# Nanobody mutations against a tRNA (guanine-N(7)-)-methyltransferase

The surface covered by this nanobody lies in the C-terminal part of a tRNA (guanine-N(7)-)-methyltransferase from an Acidobacteriota bacterium. It takes in the largely nonpolar face of a helix, a neighbouring strand and part of the charged tail. All structures and outcomes here came from computation, and none was measured in the laboratory.

Target sequence: MISRQRTGHRAVTCSQGFCEARLNDLSAGQGVDSLFPIRRPLELEIGCGKGRFIIRSAVAYPDRNFLAVEVARRFHNIALRRANSRQLANLRLLCTDAKFLIRHVLADASLRAVHILFPDPWPKTRHKKRRMLQPDLLHALLRVLEDDGCLHIATDHQEYWEAILVAVAGVPELVRMSRFTLDDRLPVGELGHTNYEVKYRRTGRVINQGTWRRRGRKEKPGEGDSPGR

Starting nanobody: QVQLVESGGGLAQAGGSLRLSCAASGRTFSIDAMAWFRQPPGKEREFVAAGTWSMSSTYYADSVKGRFTISRDNAKNTVYLQMNSLKPEDTAVYYCAAILSTPSSGSDSSKYWGQGTQVTVSS

Backbone model:
């Protein structure tokens, strides 16, 4: 029997899983808040992989809603099985393209935080245009981040990290914060360890992490970026 | 702590060239990227160019792409902005910024700024 989704406006907790979301479950103008039984501050993970970070986050912060997007069906399915075993009302998983979600589905100022953890580094020069963290994505994120909302990035690829810093430099609405507070949410053993002021090596790699605050839309540029010291 | 000193600003004719310098001193080993910003008269500060410390990766604002080049002299810890084909709309105070991988205390202090150098382009 088809409980199909093209005409539905409501979150679907179908036979495929409590936490599964599909684009067909969303209607124009409803936004992703309709996926959750209670409206709460919303956080997004782009490229959630097998879901360890976002599931841990949803468990630790029941007062927030979490949306995860993963384009790879096999990773999405693993994350979905793990999430469904916990039946978290504040977590939804979506298998789609992140840029499409950000540009066409998410509402203005709708996200408290965005997490991009260990994105594919595409190390060959001819492939670097495939990298997710480019100026175009960063500008698109400005629309969907709320005032003072945060962008969290982690990578163990040093050259990509440096390119990320260059790309973010072109987005003055993103202000680099000092230490970030994701350490207790990062998966142990696979993503390495937290680092406040010191980079750690893990299997020959340094893990780089950063948090950027979206400057408030009425906040004057430069007041938090004083010239000189 | 990092200190930045800009130089090389001044008056140029449209179509002319200038080269700005940004001398970095102090804990320069902590710099991951360098950037140039500008503030045109009566406008907000805007991004111009950035490069990784090694200059292996660079990015330019659309308004200056193809005309401006960011580079670094490794021996002198000096970053340059070569500005060619100057236009009157390039008139601004130009600021150099150092971007650190680990921000200092005080959550919004991830960039260290120079004091700026004036560039004026006449018709």
């Amino acid at each position: 029997m088809i409980s199909r989704q093209r005409t539905g406006h409501r979150a679907v907790t179908c036979s495929q899983g409590f936490c599964e979301a599909r684009l067909n479950d969303l209607s124009a103008g409803q936004g992703v808040d309709s996926l959750f039984p209670i409206r709460r501050p919303l956080e997004l993970e782009i490229g959630c992989g097998k879901g360890r970070f976002i599931i841990r986050s949803a468990v630790a912060y029941p007062d927030r809603n979490f949306l995860a997007v993963e384009v790879a069906r096999r990773f999405h399915n693993i994350a979905l099985r793990r999430a469904n075993s916990r039946q978290l009302a504040n977590l939804r998983l979506l298998c789609t393209d992140a840029k499409f979600l950000i540009r066409h589905v998410l509402a203005d100022a709708s996200l408290r935080a965005v997490h991009i953890l260990f994105p594919d580094p595409w190390p060959k020069t001819r492939h670097k245009k495939r990298r997710m963290l480019q100026p175009d994505l960063l500008h698109a994120l400005l629309r969907v981040l709320e005032d003072d909302g945060c962008l969290h990035i982690a990578t163990d690829h040093q050259e990509y990290w440096e390119a990320i810093l260059v790309a973010v430099a072109g987005v003055p609405e993103l202000v680099r914060m000092s230490r970030f507070t994701l350490d207790d949410r990062l998966p142990v053993g696979e993503l390495g360890h937290t680092n406040y002021e010191v980079k750690y090596r893990r299997t020959g790699r340094v893990i780089n992490q950063g948090t950027w605050r979206r400057r408030g839309r009425k906040e004057k540029p430069g007041e938090g970026d004083s010239p000189g010291r | 702590q990092v200190q930045l000193v800009e130089s090389g600003g001044g008056l140029a004719q449209a179509g002319g060239s200038l080269r700005l310098s940004c001398a970095a001193s102090g804990r320069t080993f902590s710099i991951d990227a360098m950037a140039w910003f500008r503030q045109p008269p009566g406008k907000e500060r805007e991004f111009v160019a950035a490069g990784t410390w090694s200059m292996s990766s660079t990015y330019y604002a659309d308004s200056v792409k193809g005309r401006f080049t960011i580079s670094r002299d490794n021996a002198k810890n000096t970053v340059y902005l070569q500005m060619n084909s100057l236009k009157p709309e390039d008139t601004a105070v130009y600021y150099c910024a150092a971007i650190l991988s680990t921000p200092s205390s005080g959550s919004d202090s991830s960039k260290y700024w120079g004091q700026g150098t004036q560039v004026t382009v006449s018709s």

Residues are numbered sequentially along each chain, without an antibody numbering scheme. Each variant was built on the baseline, the best design up to that point, and compared with it.

At the start, the nanobody's CDR2 lay against target Glu162 and Val166, and its framework residues Phe37 and Phe47 covered the stretch from target Ala169 to Pro172. CDR3 ran along target Arg176, Met177 and Ser178, while framework Trp113 met the tail.

## A35P and Y59R

With A35P in CDR1 and Y59R in CDR2, the variant ranked far higher and became the baseline. Binder Ala35 had only grazed target Ala169, whereas proline rested against it. Arg59 kept the tyrosine's contacts with target Pro135 and Val166 and also reached Ala167, although binder Ala50 left Val166 and Pro103 left Arg176. The proline ring and arginine's long, flexible stem may both fit this nonpolar surface more closely, but their separate shares are unknown.

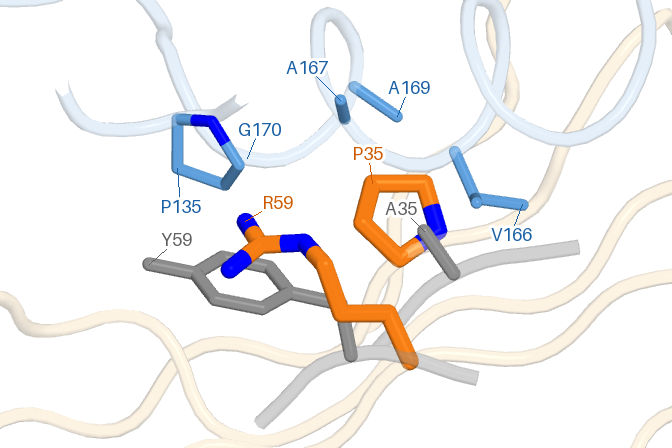
Y59R and A35P near target Pro135, Val166, Ala167 and Ala169, with old side chains in gray, new ones in orange and target residues in blue. Only one of the repeated predictions is pictured each time, with dashes for its possible hydrogen bonds; the text goes by what most predictions agree on, which may be fewer bonds.

## S110L

S110L, in CDR3, ranked lower and was dropped. Binder Ser110 had sat against target Arg176 and hydrogen-bonded to its backbone, but leucine made no lasting contact with the target. A bulky side chain without a hydroxyl was probably a poor match for this close, polar approach.

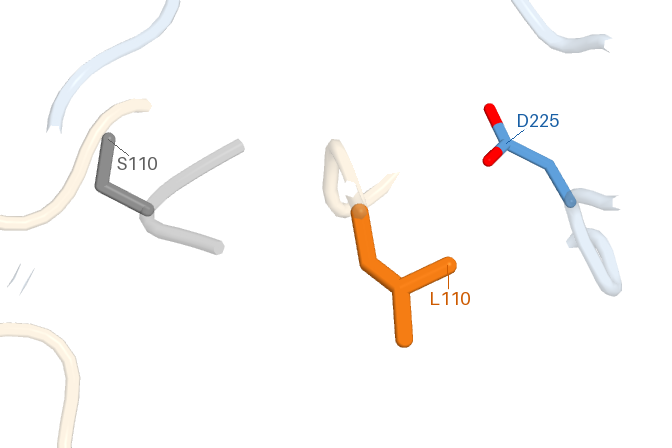
S110L near target Asp225, with the old binder superimposed on the new pose.

## T52R

The CDR2 mutation T52R ranked far lower, so the baseline stood. Binder Thr52 had rested against target Glu162. Arginine might have been expected to pair with that acid, yet the complex could no longer be modelled reliably. The long side chain may not have fitted, though there were no dependable contacts to confirm this.

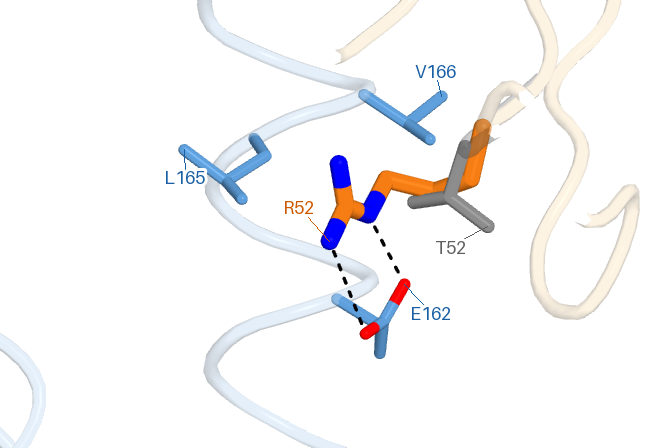
T52R beside target Glu162, Leu165 and Val166.

## K111T

Shortening a CDR3 side chain with K111T gave a variant that ranked higher, and it was kept. Binder Lys111 had brushed target Ala169, Val171, Pro172 and Asp225, while threonine brushed only Asp225. These faint contacts do not explain the gain. One possibility is that a long, charged side chain was a burden beside mostly nonpolar residues.

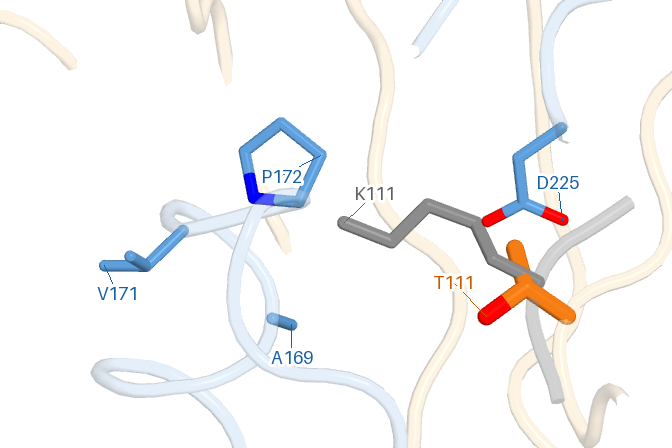
K111T with target Ala169, Val171, Pro172 and Asp225.

## S109E

S109E, also in CDR3, ranked higher and joined the baseline. Binder Ser109 had made only glancing contact with target Asp225. Glutamate formed a salt bridge with target Arg215, and binder Pro103 gained contact with Met177. The added reach and negative charge probably let this position use a basic residue that serine had left unpaired.

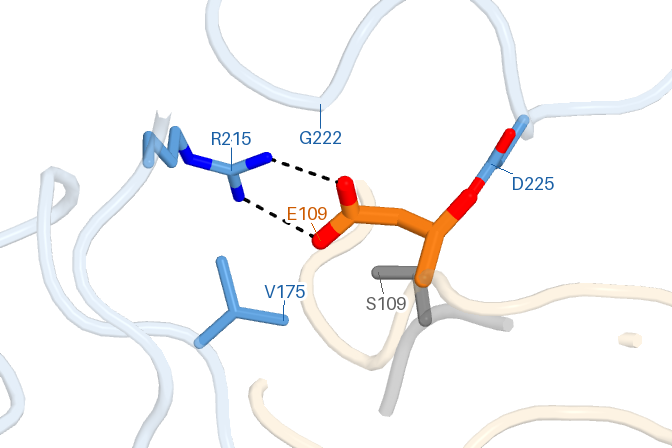
S109E among target Val175, Arg215, Gly222 and Asp225.

## T52L

The T52L variant ranked far lower and was discarded. Leucine kept the threonine's contacts with target Glu162 and Leu165 and added Val166. Elsewhere, however, binder Asp32 came away from Leu165, Thr102 from Ser178 and Trp113 from Glu223. The larger side chain may have propped the nanobody off the helix, gaining a local contact at the expense of the wider fit.

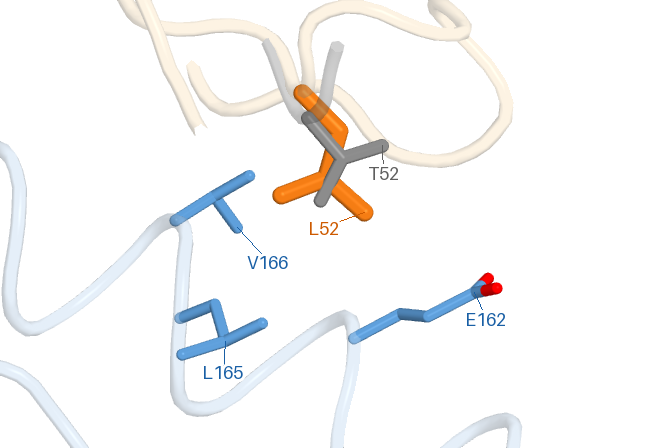
T52L next to target Glu162, Leu165 and Val166.

## R59Y and T102R

Combining the reversion R59Y with T102R in CDR3 ranked lower, and neither was retained. In the baseline, binder Arg59 hydrogen-bonded to the backbone of target Val166. Tyrosine still touched Pro135 and Val166 but lost that bond and the contact with Ala167. Arg102 only skimmed target Ser178, where threonine had sat closely, and the pose shifted. The result was consistent with a useful role for Arg59, but either mutation could have caused the decline.

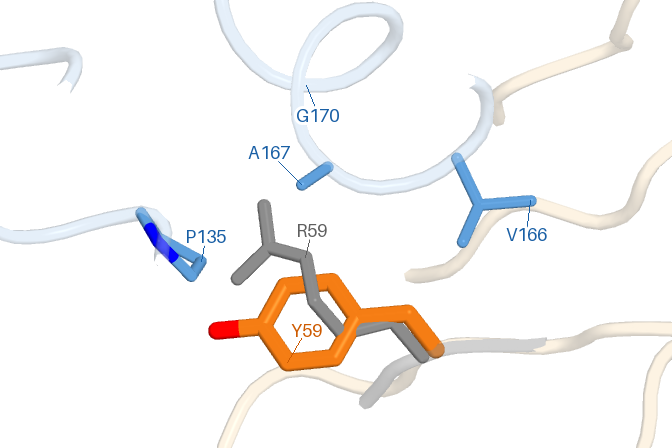
R59Y with target Pro135, Val166, Ala167 and Gly170.

## D32E

D32E in CDR1 left the ranking about level and was not adopted. Like the baseline's aspartate, glutamate touched target Leu165 and formed a salt bridge with Arg176. It also lay more closely along Arg176, while binder Thr102 and Pro103 lost their respective contacts with Ser178 and Met177. Either acid appeared able to supply the charge pairing.

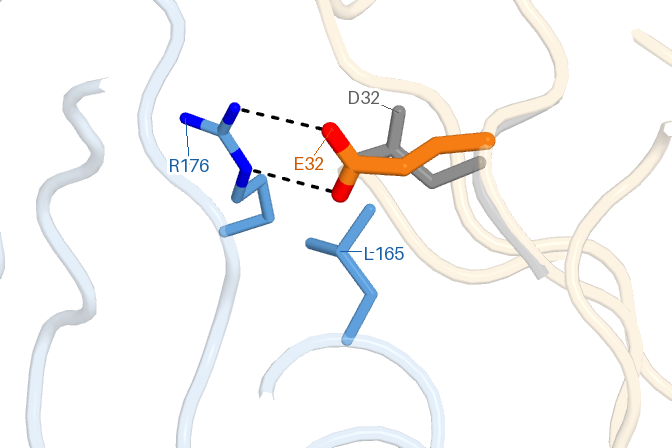
D32E beside target Leu165 and Arg176.

## G51I

The ranking was essentially unchanged by G51I in CDR2, and the baseline kept its glycine. Both residues were only marginally in contact with target Val166. Binder Ala50 gained a contact with Val166 and Ser54 a hydrogen bond to Glu162, without net benefit. The isoleucine side chain probably added little to the interface itself.

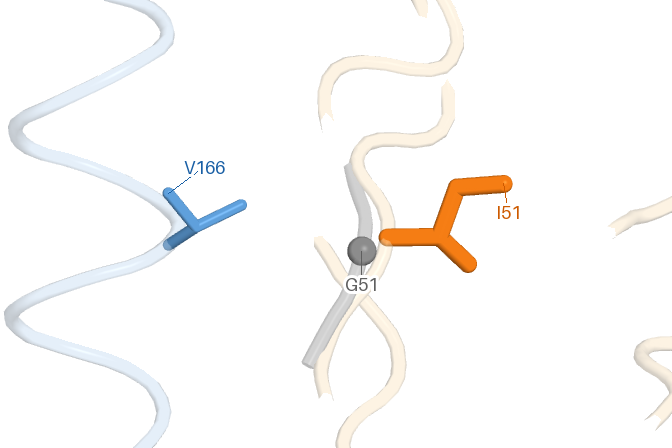
G51I near target Val166.

## T52M and R59D

Together, T52M and R59D ranked far lower and were set aside. No trustworthy pose emerged to compare with the baseline, in which binder Thr52 met target Glu162 and Leu165, and Arg59 met Pro135, Val166 and Ala167. Methionine may have crowded position 52, and a short acid would be unlikely to reproduce arginine's reach or its hydrogen bond to the backbone. The two effects could not be separated.

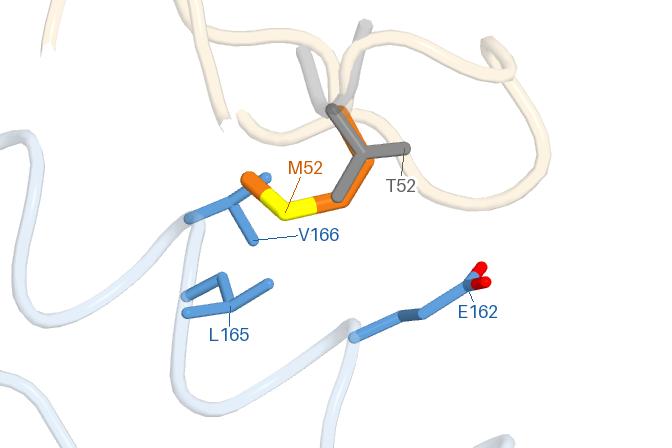
T52M near target Glu162, Leu165 and Val166, with the variant superimposed on the earlier design's pose.

## A33I

A33I, in CDR1, ranked far lower and was not carried forward. Binder Ala33 had lightly touched target Leu165 and Ala169. Isoleucine pressed against Ala169, but the pose moved. Binder Ile99 gained contact with Arg176, while Thr52 lost Leu165, Thr102 lost Ser178 and Pro103 lost Met177. The gap over the helix seemed too shallow for a branched side chain of this size.

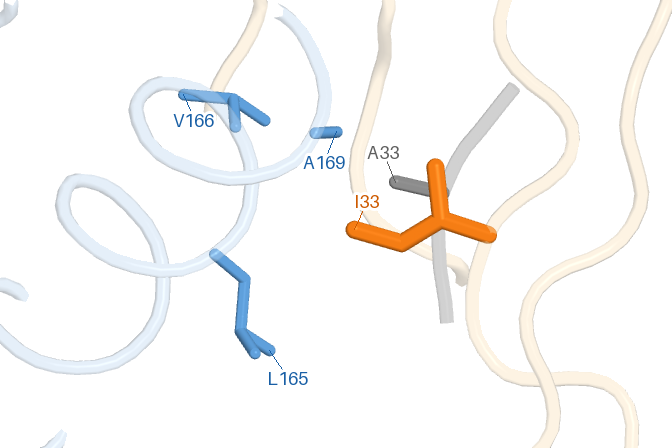
A33I facing target Leu165, Val166 and Ala169.

## P35G

With P35G the design ranked far lower, so proline stayed. Glycine lost the contact with target Ala169, and the surrounding interface rearranged. Binder Thr52 traded Leu165 for Val166 and Asp108 reached Met177, while Arg59 no longer lay against Val166 and Thr102 left Ser178. Proline probably helped by filling the space over Ala169, and perhaps by stiffening the backbone, neither of which glycine can do.

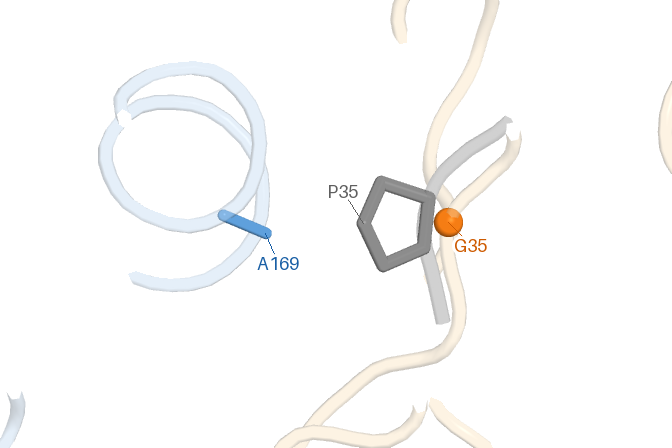
P35G opposite target Ala169.

## F29S and D32E

The CDR1 pair F29S and D32E ranked about the same as the baseline, which was left as it was. Neither phenylalanine nor serine at binder position 29 engaged the target steadily. Glu32 again kept the Leu165 contact and the Arg176 salt bridge, and binder Thr102 again lost Ser178. Since D32E alone had also been neutral, position 29 appeared to matter little to this interface.

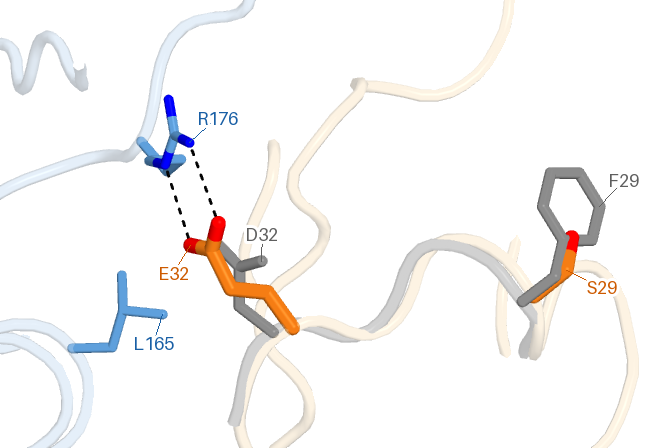
D32E and F29S, shown with target Leu165 and Arg176.

## S57Y and E109K

A variant carrying S57Y in CDR2 and E109K in CDR3 ranked lower and was dropped. Tyr57 extended the serine's contacts with target Glu162 and Val166 to Glu159 and Ala163. Lys109 gave up the salt bridge with target Arg215 and only grazed Asp225. The pose shifted, and binder Thr52, Arg59 and Trp113 parted from Leu165, Ala167 and Glu223, respectively. Reversing the charge near Arg215 was a plausible cause, but the tyrosine's own effect remained unknown.

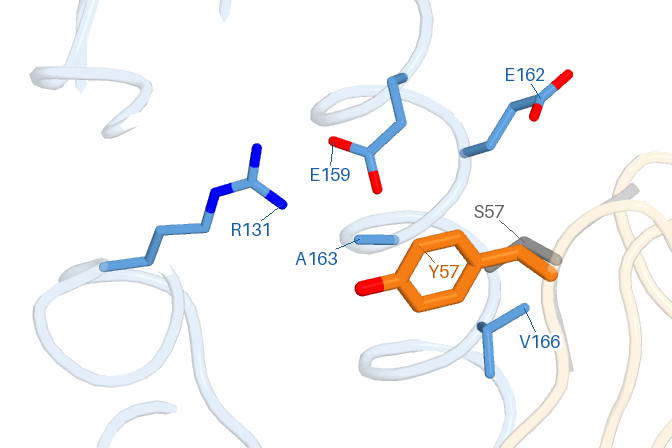
S57Y with target Arg131, Glu159, Glu162, Ala163 and Val166.

## E109W

On its own, E109W ranked far lower, and glutamate was retained. Tryptophan lay against target Gly224 and Asp225 instead of pairing with Arg215, and binder Trp113 lost contact with Glu223. A large aromatic surface against the polar, probably mobile tail appeared to be a poor substitute for the salt bridge.

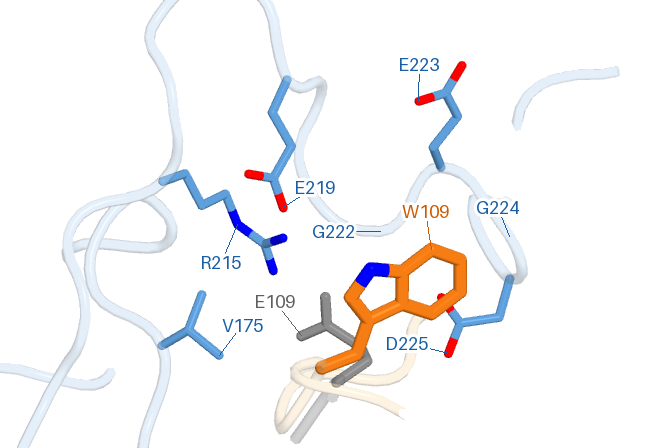
E109W among target Arg215 and the tail residues Gly222, Glu223, Gly224 and Asp225.

## S110Q

S110Q ranked lower, leaving serine in the baseline. Glutamine stayed against target Arg176, but its hydrogen bond to that residue's backbone came from the binder's own main chain. CDR3 resettled, with Ile99 reaching Arg176, Asp108 reaching Met177 and Glu109 reaching Val175, while Thr102, Pro103 and the nearby Trp113 lost contacts. Since both polar glutamine and nonpolar leucine fell short, serine's small size and hydroxyl probably mattered more than polarity in general.

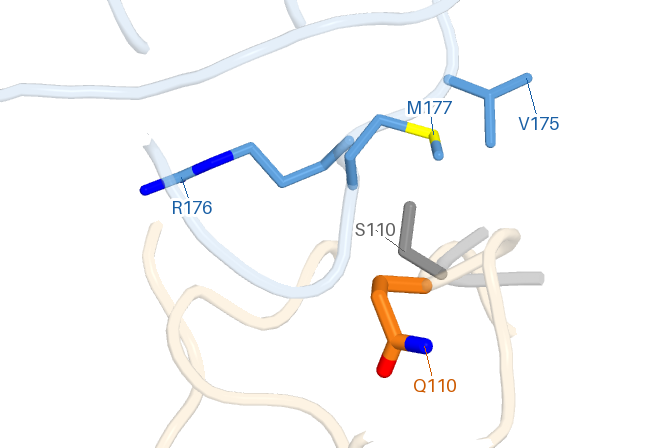
S110Q alongside target Val175, Arg176 and Met177.

## D32Q and E109V

Paired mutations D32Q and E109V ranked far lower and were not kept. The binder's salt bridges to target Arg176 and Arg215 both disappeared, and it moved to a different pose. Gln32 hydrogen-bonded to target Thr96 and the Cys95 backbone. Val109 lay against those same residues and made a main-chain hydrogen bond with Val71. The two acids may have helped hold the nanobody at its site, although this variant could not show which mattered more.

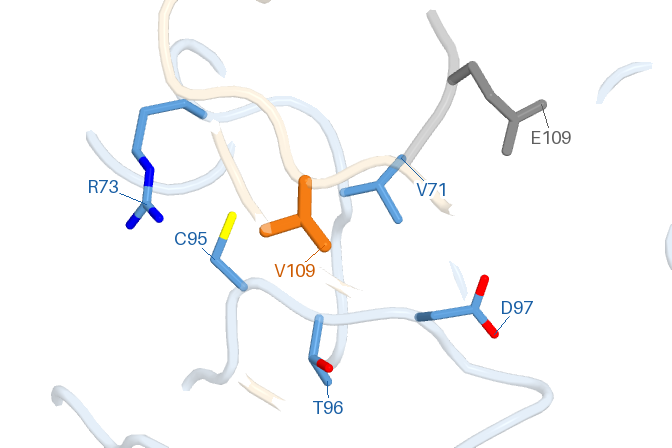
E109V near target Val71, Cys95 and Thr96, with the old binder superimposed on the new pose.

## The resulting design

The best design overall carried A35P, Y59R, S109E and K111T. It ranked far higher than the starting nanobody, and its interface was predicted with confidence.

Final nanobody: QVQLVESGGGLAQAGGSLRLSCAASGRTFSIDAMPWFRQPPGKEREFVAAGTWSMSSTRYADSVKGRFTISRDNAKNTVYLQMNSLKPEDTAVYYCAAILSTPSSGSDESTYWGQGTQVTVSS

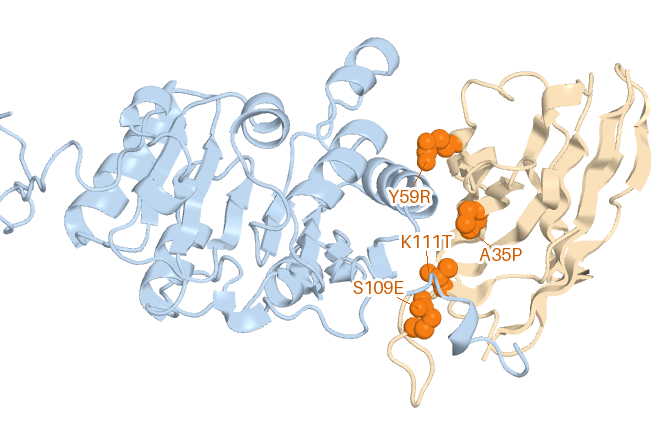
The whole final complex, with the target in pale blue, the binder in pale orange and the side chains that differ from the start as orange spheres.

## What this target wants from a binder

The predictions favor a close fit over the target helix from Glu162 to Gly170. On the binder, that meant proline at position 35 over Ala169, compact residues at 33 and 52, and arginine at 59 lying across Pro135, Val166 and Ala167 with a hydrogen bond to the backbone. Binder Phe37, Phe47 and Ile99 completed this nonpolar cover but were never varied.

Beside the helix, the predictions favor acids facing the target's arginines: aspartate or glutamate at binder position 32 for Arg176, and glutamate at 109 for Arg215. Serine suited position 110, against the Arg176 backbone, and threonine was preferred to lysine at 111. The mutations tried at 29 and 51 made little difference.

The changes to avoid, by these predictions, are added bulk at binder positions 33, 52 and 110, glycine at 35, and loss of the acid at 109. Larger side chains often gained a contact of their own while the rest of the modelled interface loosened.